Scientist: The target is a DinB-like domain-containing protein from Sphingobacterium.

Target sequence: MMEYKTAEAFEEVSDAFVDIIKNLDEEVLNTKPADGGWSPGQIGDHIRKSYASVDTMNGNSRETEREPDARIPEIKSTFLNFDIKMESPEGVLPTEKRIDKEKLLGALELRIRQSIDVIDNHDLTHTCTDYEIPEYGAFTRLEWLWFNIYHTQRHLKQLQDTVKALRKAD

Starting minibinder: SEEIEELLEMLFLVLEMIEQEEEEQEDSDDDDEEDDFELFVLYFAAALLFNRIFQEEEEEEEEEEEQ

Folding the sequences together gives this model.
């Protein structure tokens, strides 16, 4: 199994993501860029929804009968291949509701703390048995964490670009 | 090829699951975060299958050209 600096990688990307949200006033958080893409708040809410995978990581588990990191390269290539555009951006349509900045930050920070607790207190090589991804089956805790890391990396780029676009329109 | 056909069938099933889940959410006042997570994972599964199909098609084309 390859060496993984999972806590370091997760903290780096999630802290960077949260810091951008913290530095936006609520009106900017809820402003869509001119091209009609997601507002920063919609991007943040999308990441909040995906971090619910920590509930699966805290659930039932079993010893893994394959390499515990076997799916990580494909997860990486799927999220970080910016030349492949999904018309529905990585899943769920964005909420139509105005984003409450303090609620979003509180929810993100709670999920981040829960994820760090998983890293510190659970065997990351175990398979999480409470949820199976169609076609792929169940992920290990390590695979869910790297799923969240790469997904957040993709949307961190999107968030940075969106904020930059909103500042230029100013 | 049989591998590509199997992948396409799996993708179709995932797309049907997505369509069904979206219809159920449109008919509900439910904004439950767990429903949103399930839909997110379905879209991710579709993206993975699409990426696999693309890679498999390129590998088969290279093998045919070498023969």
């Amino acid at each position: 199994m390859m060496e993984y600096k999972t806590a370091e990688a997760f903290e780096e990307v999630s802290d960077a993501f949260v810091d951008i949200i913290k530095n936006l006033d609520e009106e900017v958080l809820n402003t869509k860029p001119a091209d009609g893409g997601w507002s920063p708040g919609q991007i943040g809410d999308h990441i909040r929804k995906s971090y619910a995978s920590v509930d699966t990581m805290n659930g039932n588990s079993r010893e893994t009968e394959r390499e515990p990191d076997a799916r990580i390269p494909e997860i990486k290539s799927t999220f970080l291949n910016f030349d492949i555009k999904m018309e529905s951006p990585e899943g769920v349509l964005p909420t139509e509701k105005r984003i409450d900045k303090e609620k979003l930050l509180g929810a993100l920070e709670l999920r981040i703390r829960q994820s760090i607790d998983v890293i510190d207190n659970h065997d990351l090589t175990h398979t999480c048995t409470d949820y199976e991804i169609p076609e792929y089956g169940a992920f290990t805790r390590l695979e869910w964490l790297w799923f969240n890391i790469y997904h957040t990396q993709r949307h961190l780029k999107q968030l940075q670009d969106t904020v930059k676009a909103l500042r230029k329109a100013d | 090829s049989e591998e590509i056909e199997e992948l396409l069938e799996m993708l179709f099933l995932v797309l049907e699951m997505i369509e069904q889940e979206e219809e159920e959410q449109e008919d509900s006042d439910d904004d439950d975060e767990e429903d949103d997570f399930e839909l997110f994972v379905l879209y991710f599964a579709a993206a993975l299958l699409f990426n696999r199909i693309f890679q498999e098609e390129e590998e088969e084309e290279e093998e045919e050209e070498e023969q």

Colleague: All structures and binding effects here are computed rather than measured, and may be mistaken.

Scientist: Up, down, or flat: predicted binding after the binder mutations N51D and R52Q?

Colleague: Down. Binder Asn51 hydrogen-bonds to target Ser77, while binder Arg52 makes a salt bridge with target Glu74 and a hydrogen bond to Tyr136. The candidate has no reliable pose; making this stretch more negative near Glu74 may hurt.

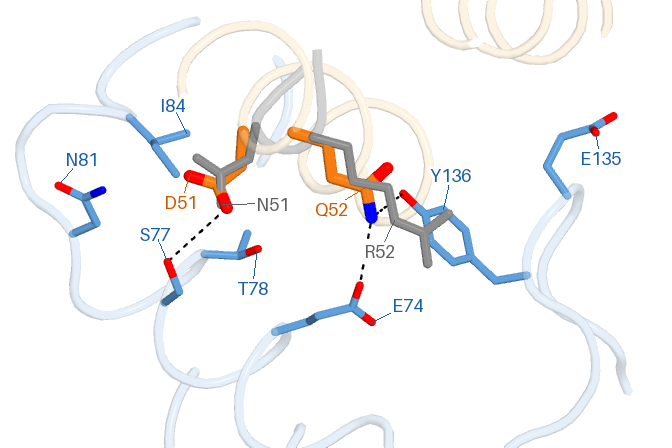
N51D and R52Q, old side chains gray and new orange, with target residues including Glu74, Ser77 and Tyr136 in blue. Throughout, dashed lines are the polar contacts of just the one model drawn; the text counts only contacts that most of the models share.

Scientist: Where does F37Y with V41S stand against the working design?

Colleague: Behind it in predicted binding. Binder Phe37 rests on target Ser50, Ser53 and Trp144, and binder Val41 on target Tyr131 and Ile133. The added hydroxyls may be costly to bury, but their placement is uncertain.

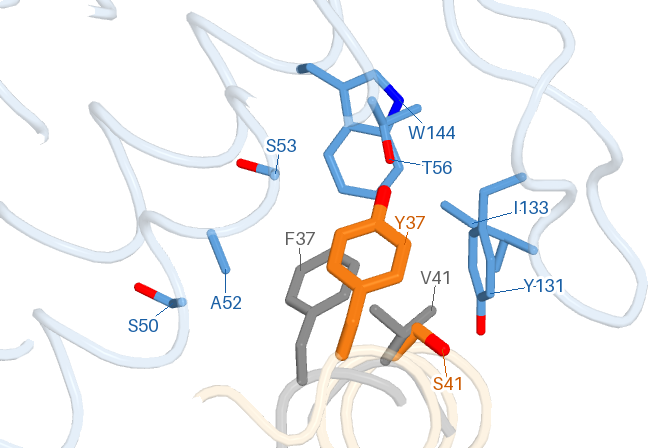
F37Y and V41S overlaid on the earlier pose, with target Ser53, Tyr131 and Trp144.

Scientist: Is binding diminished by F37Y with L48F?

Colleague: Yes, it is predicted to weaken. Binder Leu48 lies against target Glu74 and Tyr136, where a rigid ring might fit poorly. No dependable pose emerges, and F37Y, though shared with the previous candidate, is not isolated.

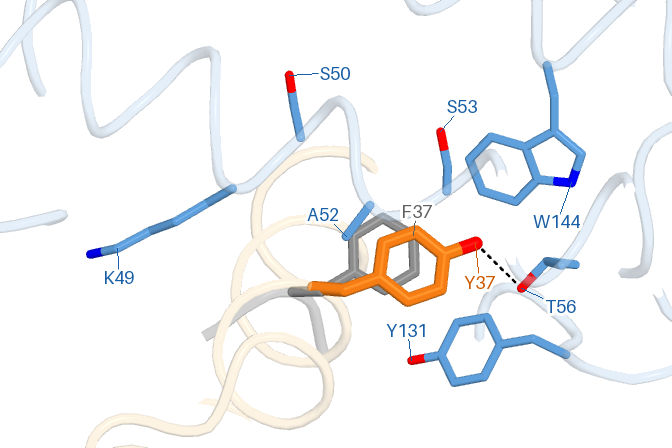
F37Y with target Ser50, Ser53 and Trp144.

Scientist: Claim: Y43L, L49H and N51A make a better binder. Agree or disagree?

Colleague: Disagree; predicted binding is far worse. Binder Tyr43 contacts target Gly91, and binder Leu49 grazes target Glu135 and Tyr136. Alanine cannot make Asn51's side-chain hydrogen bond, but without a trustworthy pose the cause stays open.

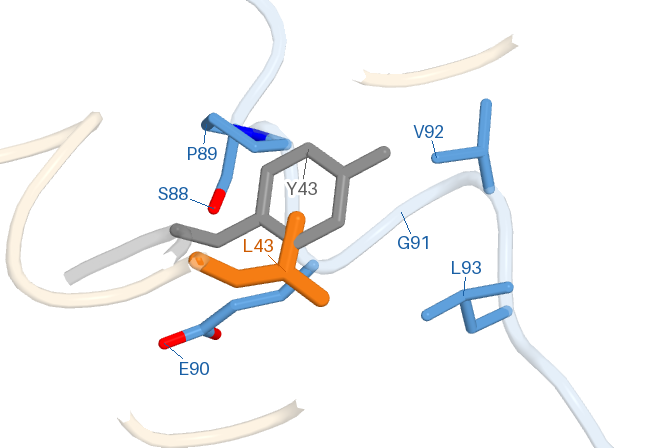
Y43L with target Gly91, Val92 and Leu93.

Scientist: Is binding enhanced by L48Y with R52V?

Colleague: No, it is modelled as diminished, so we keep the starting design. The pose is unresolved, but valine cannot replace binder Arg52's salt bridge to target Glu74, a plausible cost.

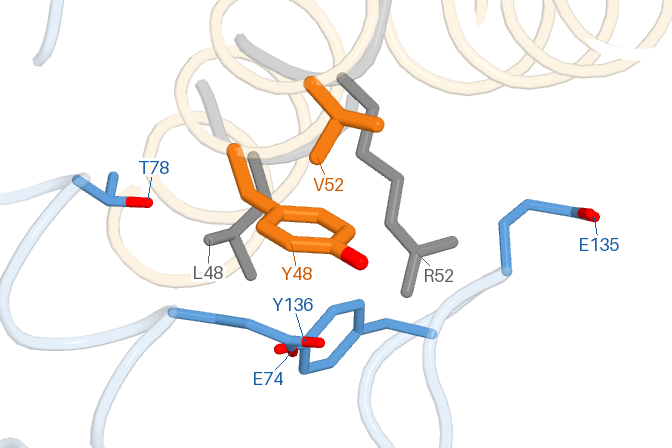
L48Y and R52V with target Glu74 and Tyr136.

Scientist: Up, down, or flat after L48M and F54Q?

Colleague: Predicted binding is up, and this becomes the working design. Binder Met48 keeps leucine's packing against target Glu74 and Tyr136 and adds Thr78, though a backbone hydrogen bond to Tyr136 goes. Binder Phe54 has no steady partner, whereas Gln54 hydrogen-bonds to target Asn81, as binder Asn51 now does. Flexible packing, polar pairing or both could help.

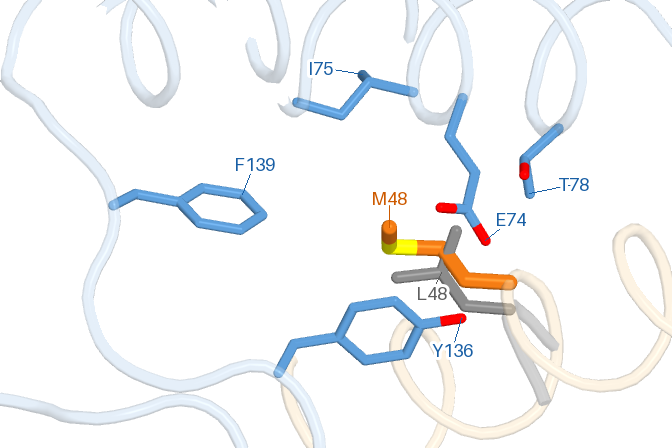
L48M with target Glu74, Thr78 and Tyr136.

Scientist: Where does the candidate with V41D, A45W and A46N stand?

Colleague: Far behind in predicted binding, with no credible pose. Aspartate puts charge where binder Val41 meets hydrophobic target Tyr131 and Ile133. Binder Ala45 only brushes the target and Ala46 makes no steady contact, but tryptophan may be too bulky.

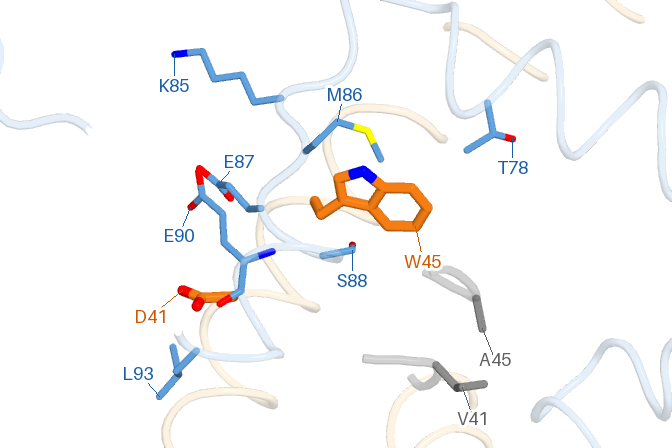
A45W and V41D overlaid on the earlier pose, with target Thr78, Met86 and Leu93.

Scientist: Is binding diminished by F40L with L49R?

Colleague: Yes, sharply, in the prediction. Binder Phe40 sits among target His46, Ser50, Phe147 and His151, and binder Leu49 against target Tyr136. Either patch might be disturbed; the new arrangement is too uncertain to tell.

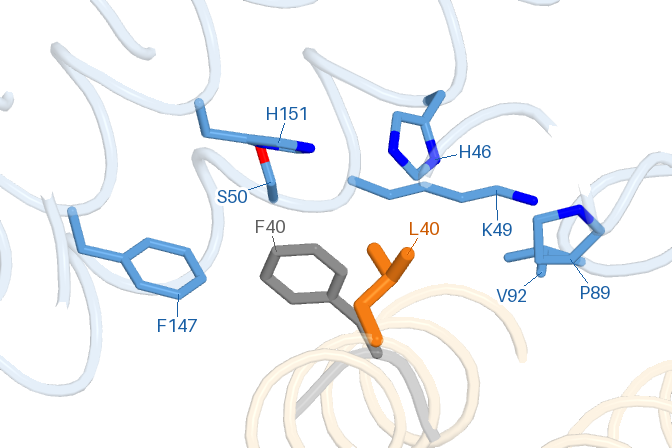
F40L with target His46, Phe147 and His151.

Scientist: Claim: E38K, A47L and Q55F improve binding. Agree?

Colleague: Disagree; predicted binding is about equal, so they are not kept. Binder position 38 touches target Tyr131 with either charge. Binder Leu47 meets target Thr78 and Met86 where alanine makes only faint contacts, while binder Phe55 loses glutamine's light touch on target Ser77.

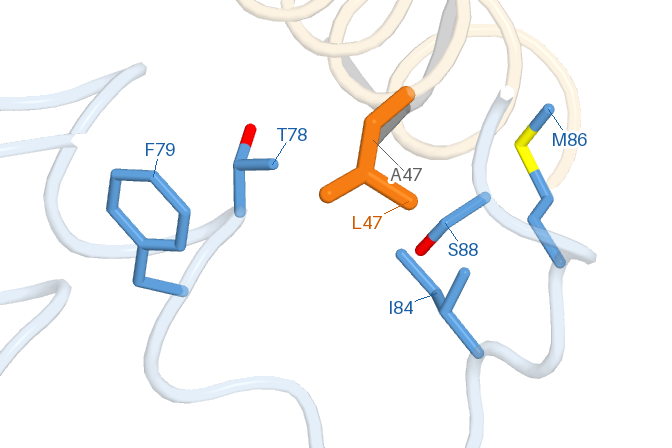
A47L with target Thr78, Ile84 and Met86.

Scientist: Is binding enhanced by F40I alone?

Colleague: Yes, it is predicted to be, and the mutation is kept. Binder Ile40 retains target His46 and Ser50 and trades Phe147 and His151 for Lys49 and Val92. Binder Val41 also gains target Trp144. A compact, branched side chain may let the helix settle better.

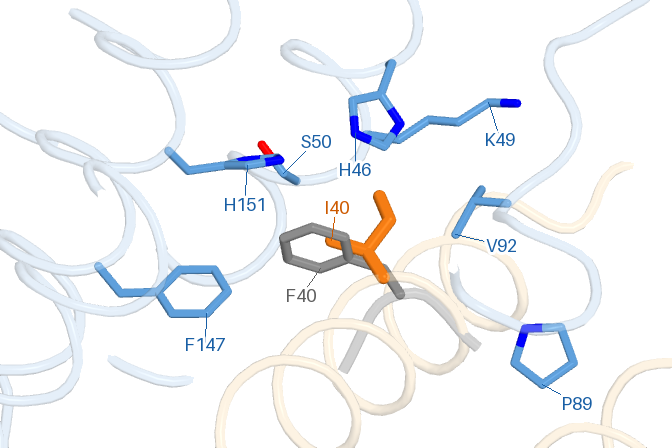
F40I with target His46, Lys49, Ser50 and Val92.

Scientist: Up, down, or flat after L15K, E33Q and Y43R?

Colleague: Flat, by prediction, so the working design stays. Binder Gln33 loses glutamate's salt bridges to target Arg48 and Arg111. Binder Arg43 keeps tyrosine's contacts with target Gly91 and Val92 and hydrogen-bonds to Gly91's backbone, perhaps compensating. Binder position 15 loses only a glancing contact.

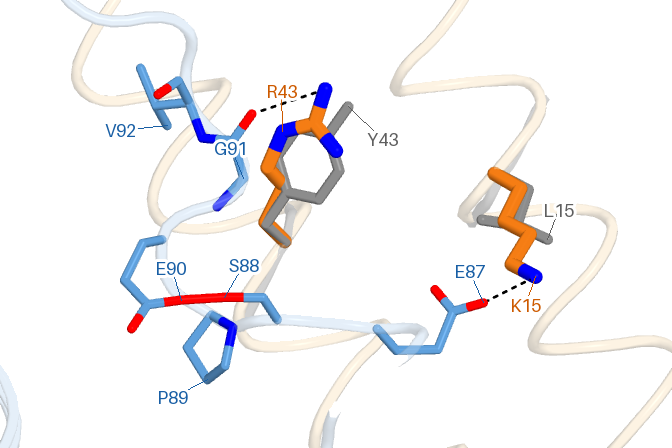
Y43R and L15K with target Pro89, Gly91 and Val92.

Scientist: Where does I40Y with M48D stand?

Colleague: Far behind in modelled binding, without a reliable pose. Tyrosine may crowd binder Ile40's site by target His46, and aspartate may be repelled by target Glu74, which binder Met48 leans on.

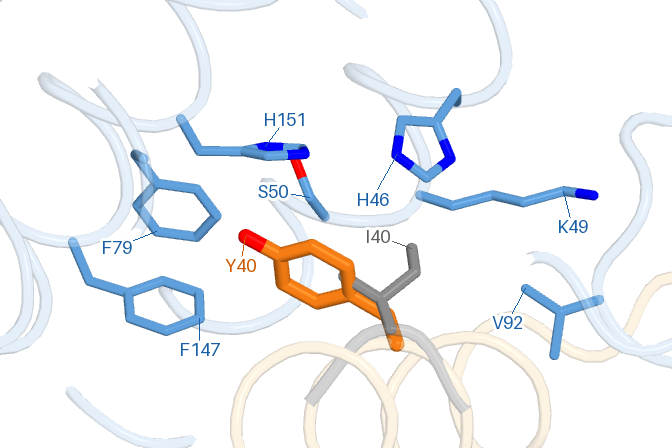
I40Y with target His46, Ser50 and Phe147.

Scientist: Is binding diminished by M17L, L42F and Q55S?

Colleague: Yes, the predicted loss is large. Binder Leu17 loses methionine's contact with target Pro134, which binder position 42 keeps; position 55 stays unengaged. Binder Val14 leaves target Glu135, and binder Glu6 approaches that like charge. The first helix may sit less favorably.

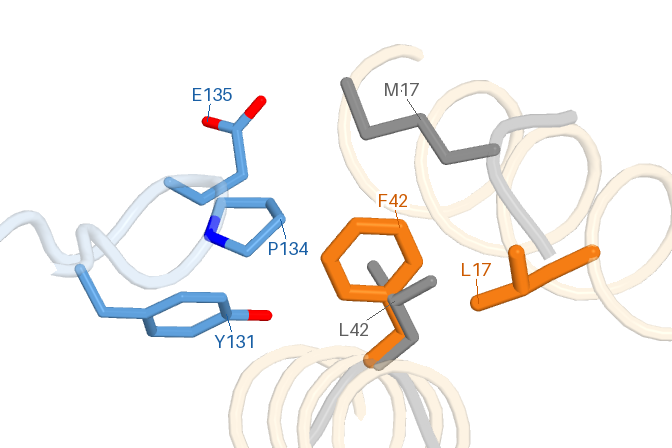
L42F and M17L with target Pro134 and Glu135.

Scientist: Claim: M48K with F50L beats the working design. Agree?

Colleague: Disagree; it is predicted to bind far worse. Binder Lys48 gains a salt bridge to target Glu74, but binder Arg52 loses its own. Binder Leu50 also drops phenylalanine's contact with target Ile84. The new charge pair seems merely to displace an existing one.

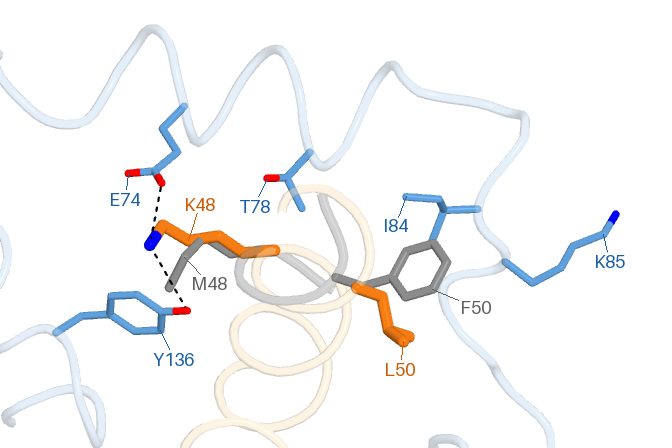
M48K and F50L with target Glu74, Ile84 and Tyr136.

Scientist: Is binding enhanced by D36M, V41N and F50E?

Colleague: Yes, in the prediction, and all three carry forward. Binder Met36 gives up aspartate's salt bridge to target Lys49 but still rests on it and adds Val92. Binder Asn41 and Glu50 preserve their predecessors' packing. Binder Asp29 pairs with target Lys97, and binder Asp30 hydrogen-bonds to target Lys49 and Thr95. These gains may outweigh contacts lost by binder Met17 and Phe37, but no single mutation can be credited.

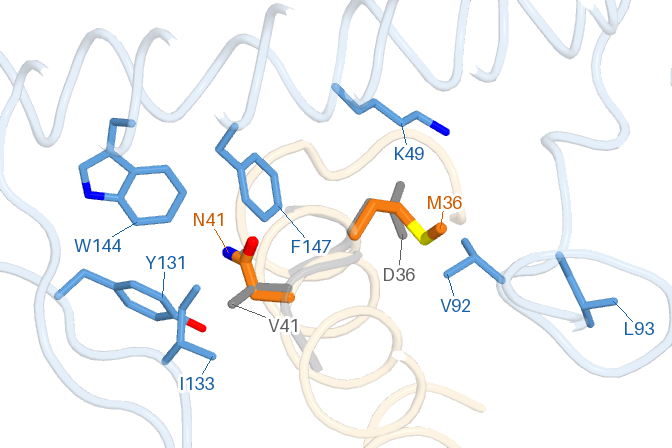
V41N and D36M with target Lys49, Val92, Tyr131 and Ile133.

Scientist: Up, down, or flat after M10K and D31E?

Colleague: Up in computed binding, and both are kept. Binder position 31 switches its salt bridge from target Lys97 to Lys49, still hydrogen-bonding to Thr95 and still near negative Asp45. Binder position 10 only skims target Glu135 either way. Binder Glu22, Gln25 and Glu26 now meet target Val92, perhaps offsetting the loss of the recent bonds from binder Asp29 and Asp30.

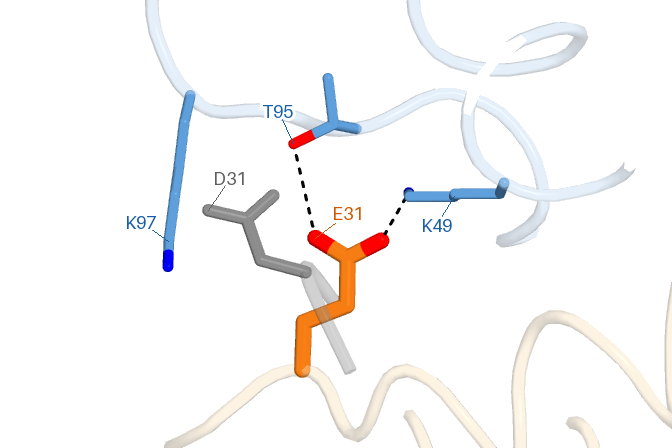
D31E with target Lys49, Thr95 and Lys97.

Scientist: Where does the candidate with L39E, N41H and R52F stand?

Colleague: Far behind in predicted binding, with its placement unsettled. It puts charge where binder Leu39 meets target Leu93, adds bulk beside target Tyr131 and Ile133, and removes the arginine paired with target Glu74. Any of these could contribute.

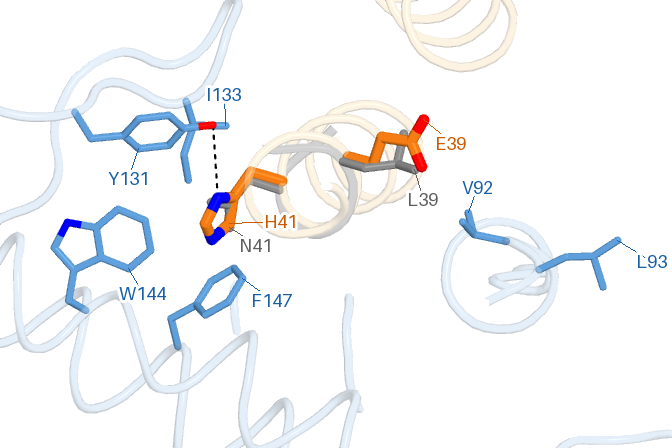
N41H and L39E with target Leu93, Tyr131 and Ile133.

Scientist: Is binding diminished by E38P with A47T?

Colleague: Yes, it is expected to fall steeply, and no convincing pose appears. Binder Glu38 hardly contacts target Tyr131, but proline could disrupt the binding helix. Threonine may also fit poorly where binder Ala47 meets target Met86.

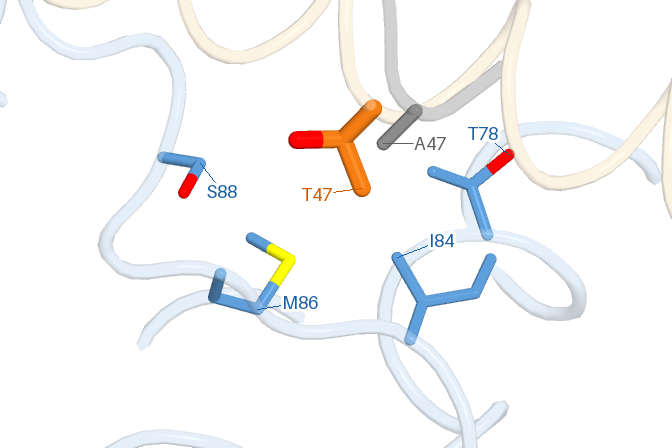
A47T with target Thr78, Ile84 and Met86.

Scientist: Which design is best overall?

Colleague: The one carrying M10K, D31E, D36M, F40I, V41N, L48M, F50E and F54Q. It is predicted to bind far better than the start, with a confidently modelled interface.

Final sequence: SEEIEELLEKLFLVLEMIEQEEEEQEDSDDEDEEDMFELINLYFAAAMLENRIQQEEEEEEEEEEEQ

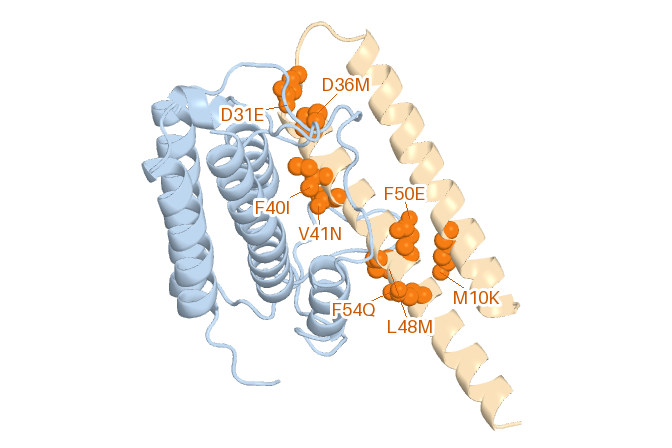
The final complex, target pale blue and binder pale orange, with side chains that differ from the start as orange spheres.

Scientist: What does this target want from a binder?

Colleague: The predictions favor a largely hydrophobic face on the binder's second helix: aromatic Phe37 by target Trp144, branched Ile40 by target His46, aromatic Phe44 among target Ile75, Phe79 and Phe147, and flexible, uncharged Met48 by target Tyr136. Only Ile40 is supported by a single mutation, and Phe44 is never varied.

Around that face, they favor polar partners: binder Glu31 for target Lys49, binder Arg52 for target Glu74, and binder Asn51 and Gln54 for target Asn81. Binder position 41 accepts valine or asparagine, and position 50 reaches target Ile84 with phenylalanine or glutamate.

Judging from combined mutations, the predictions disfavor charge at binder positions 39, 41 and 48, tyrosine at 37 or 40, replacing Asn51 or Arg52, and proline within the binding helix.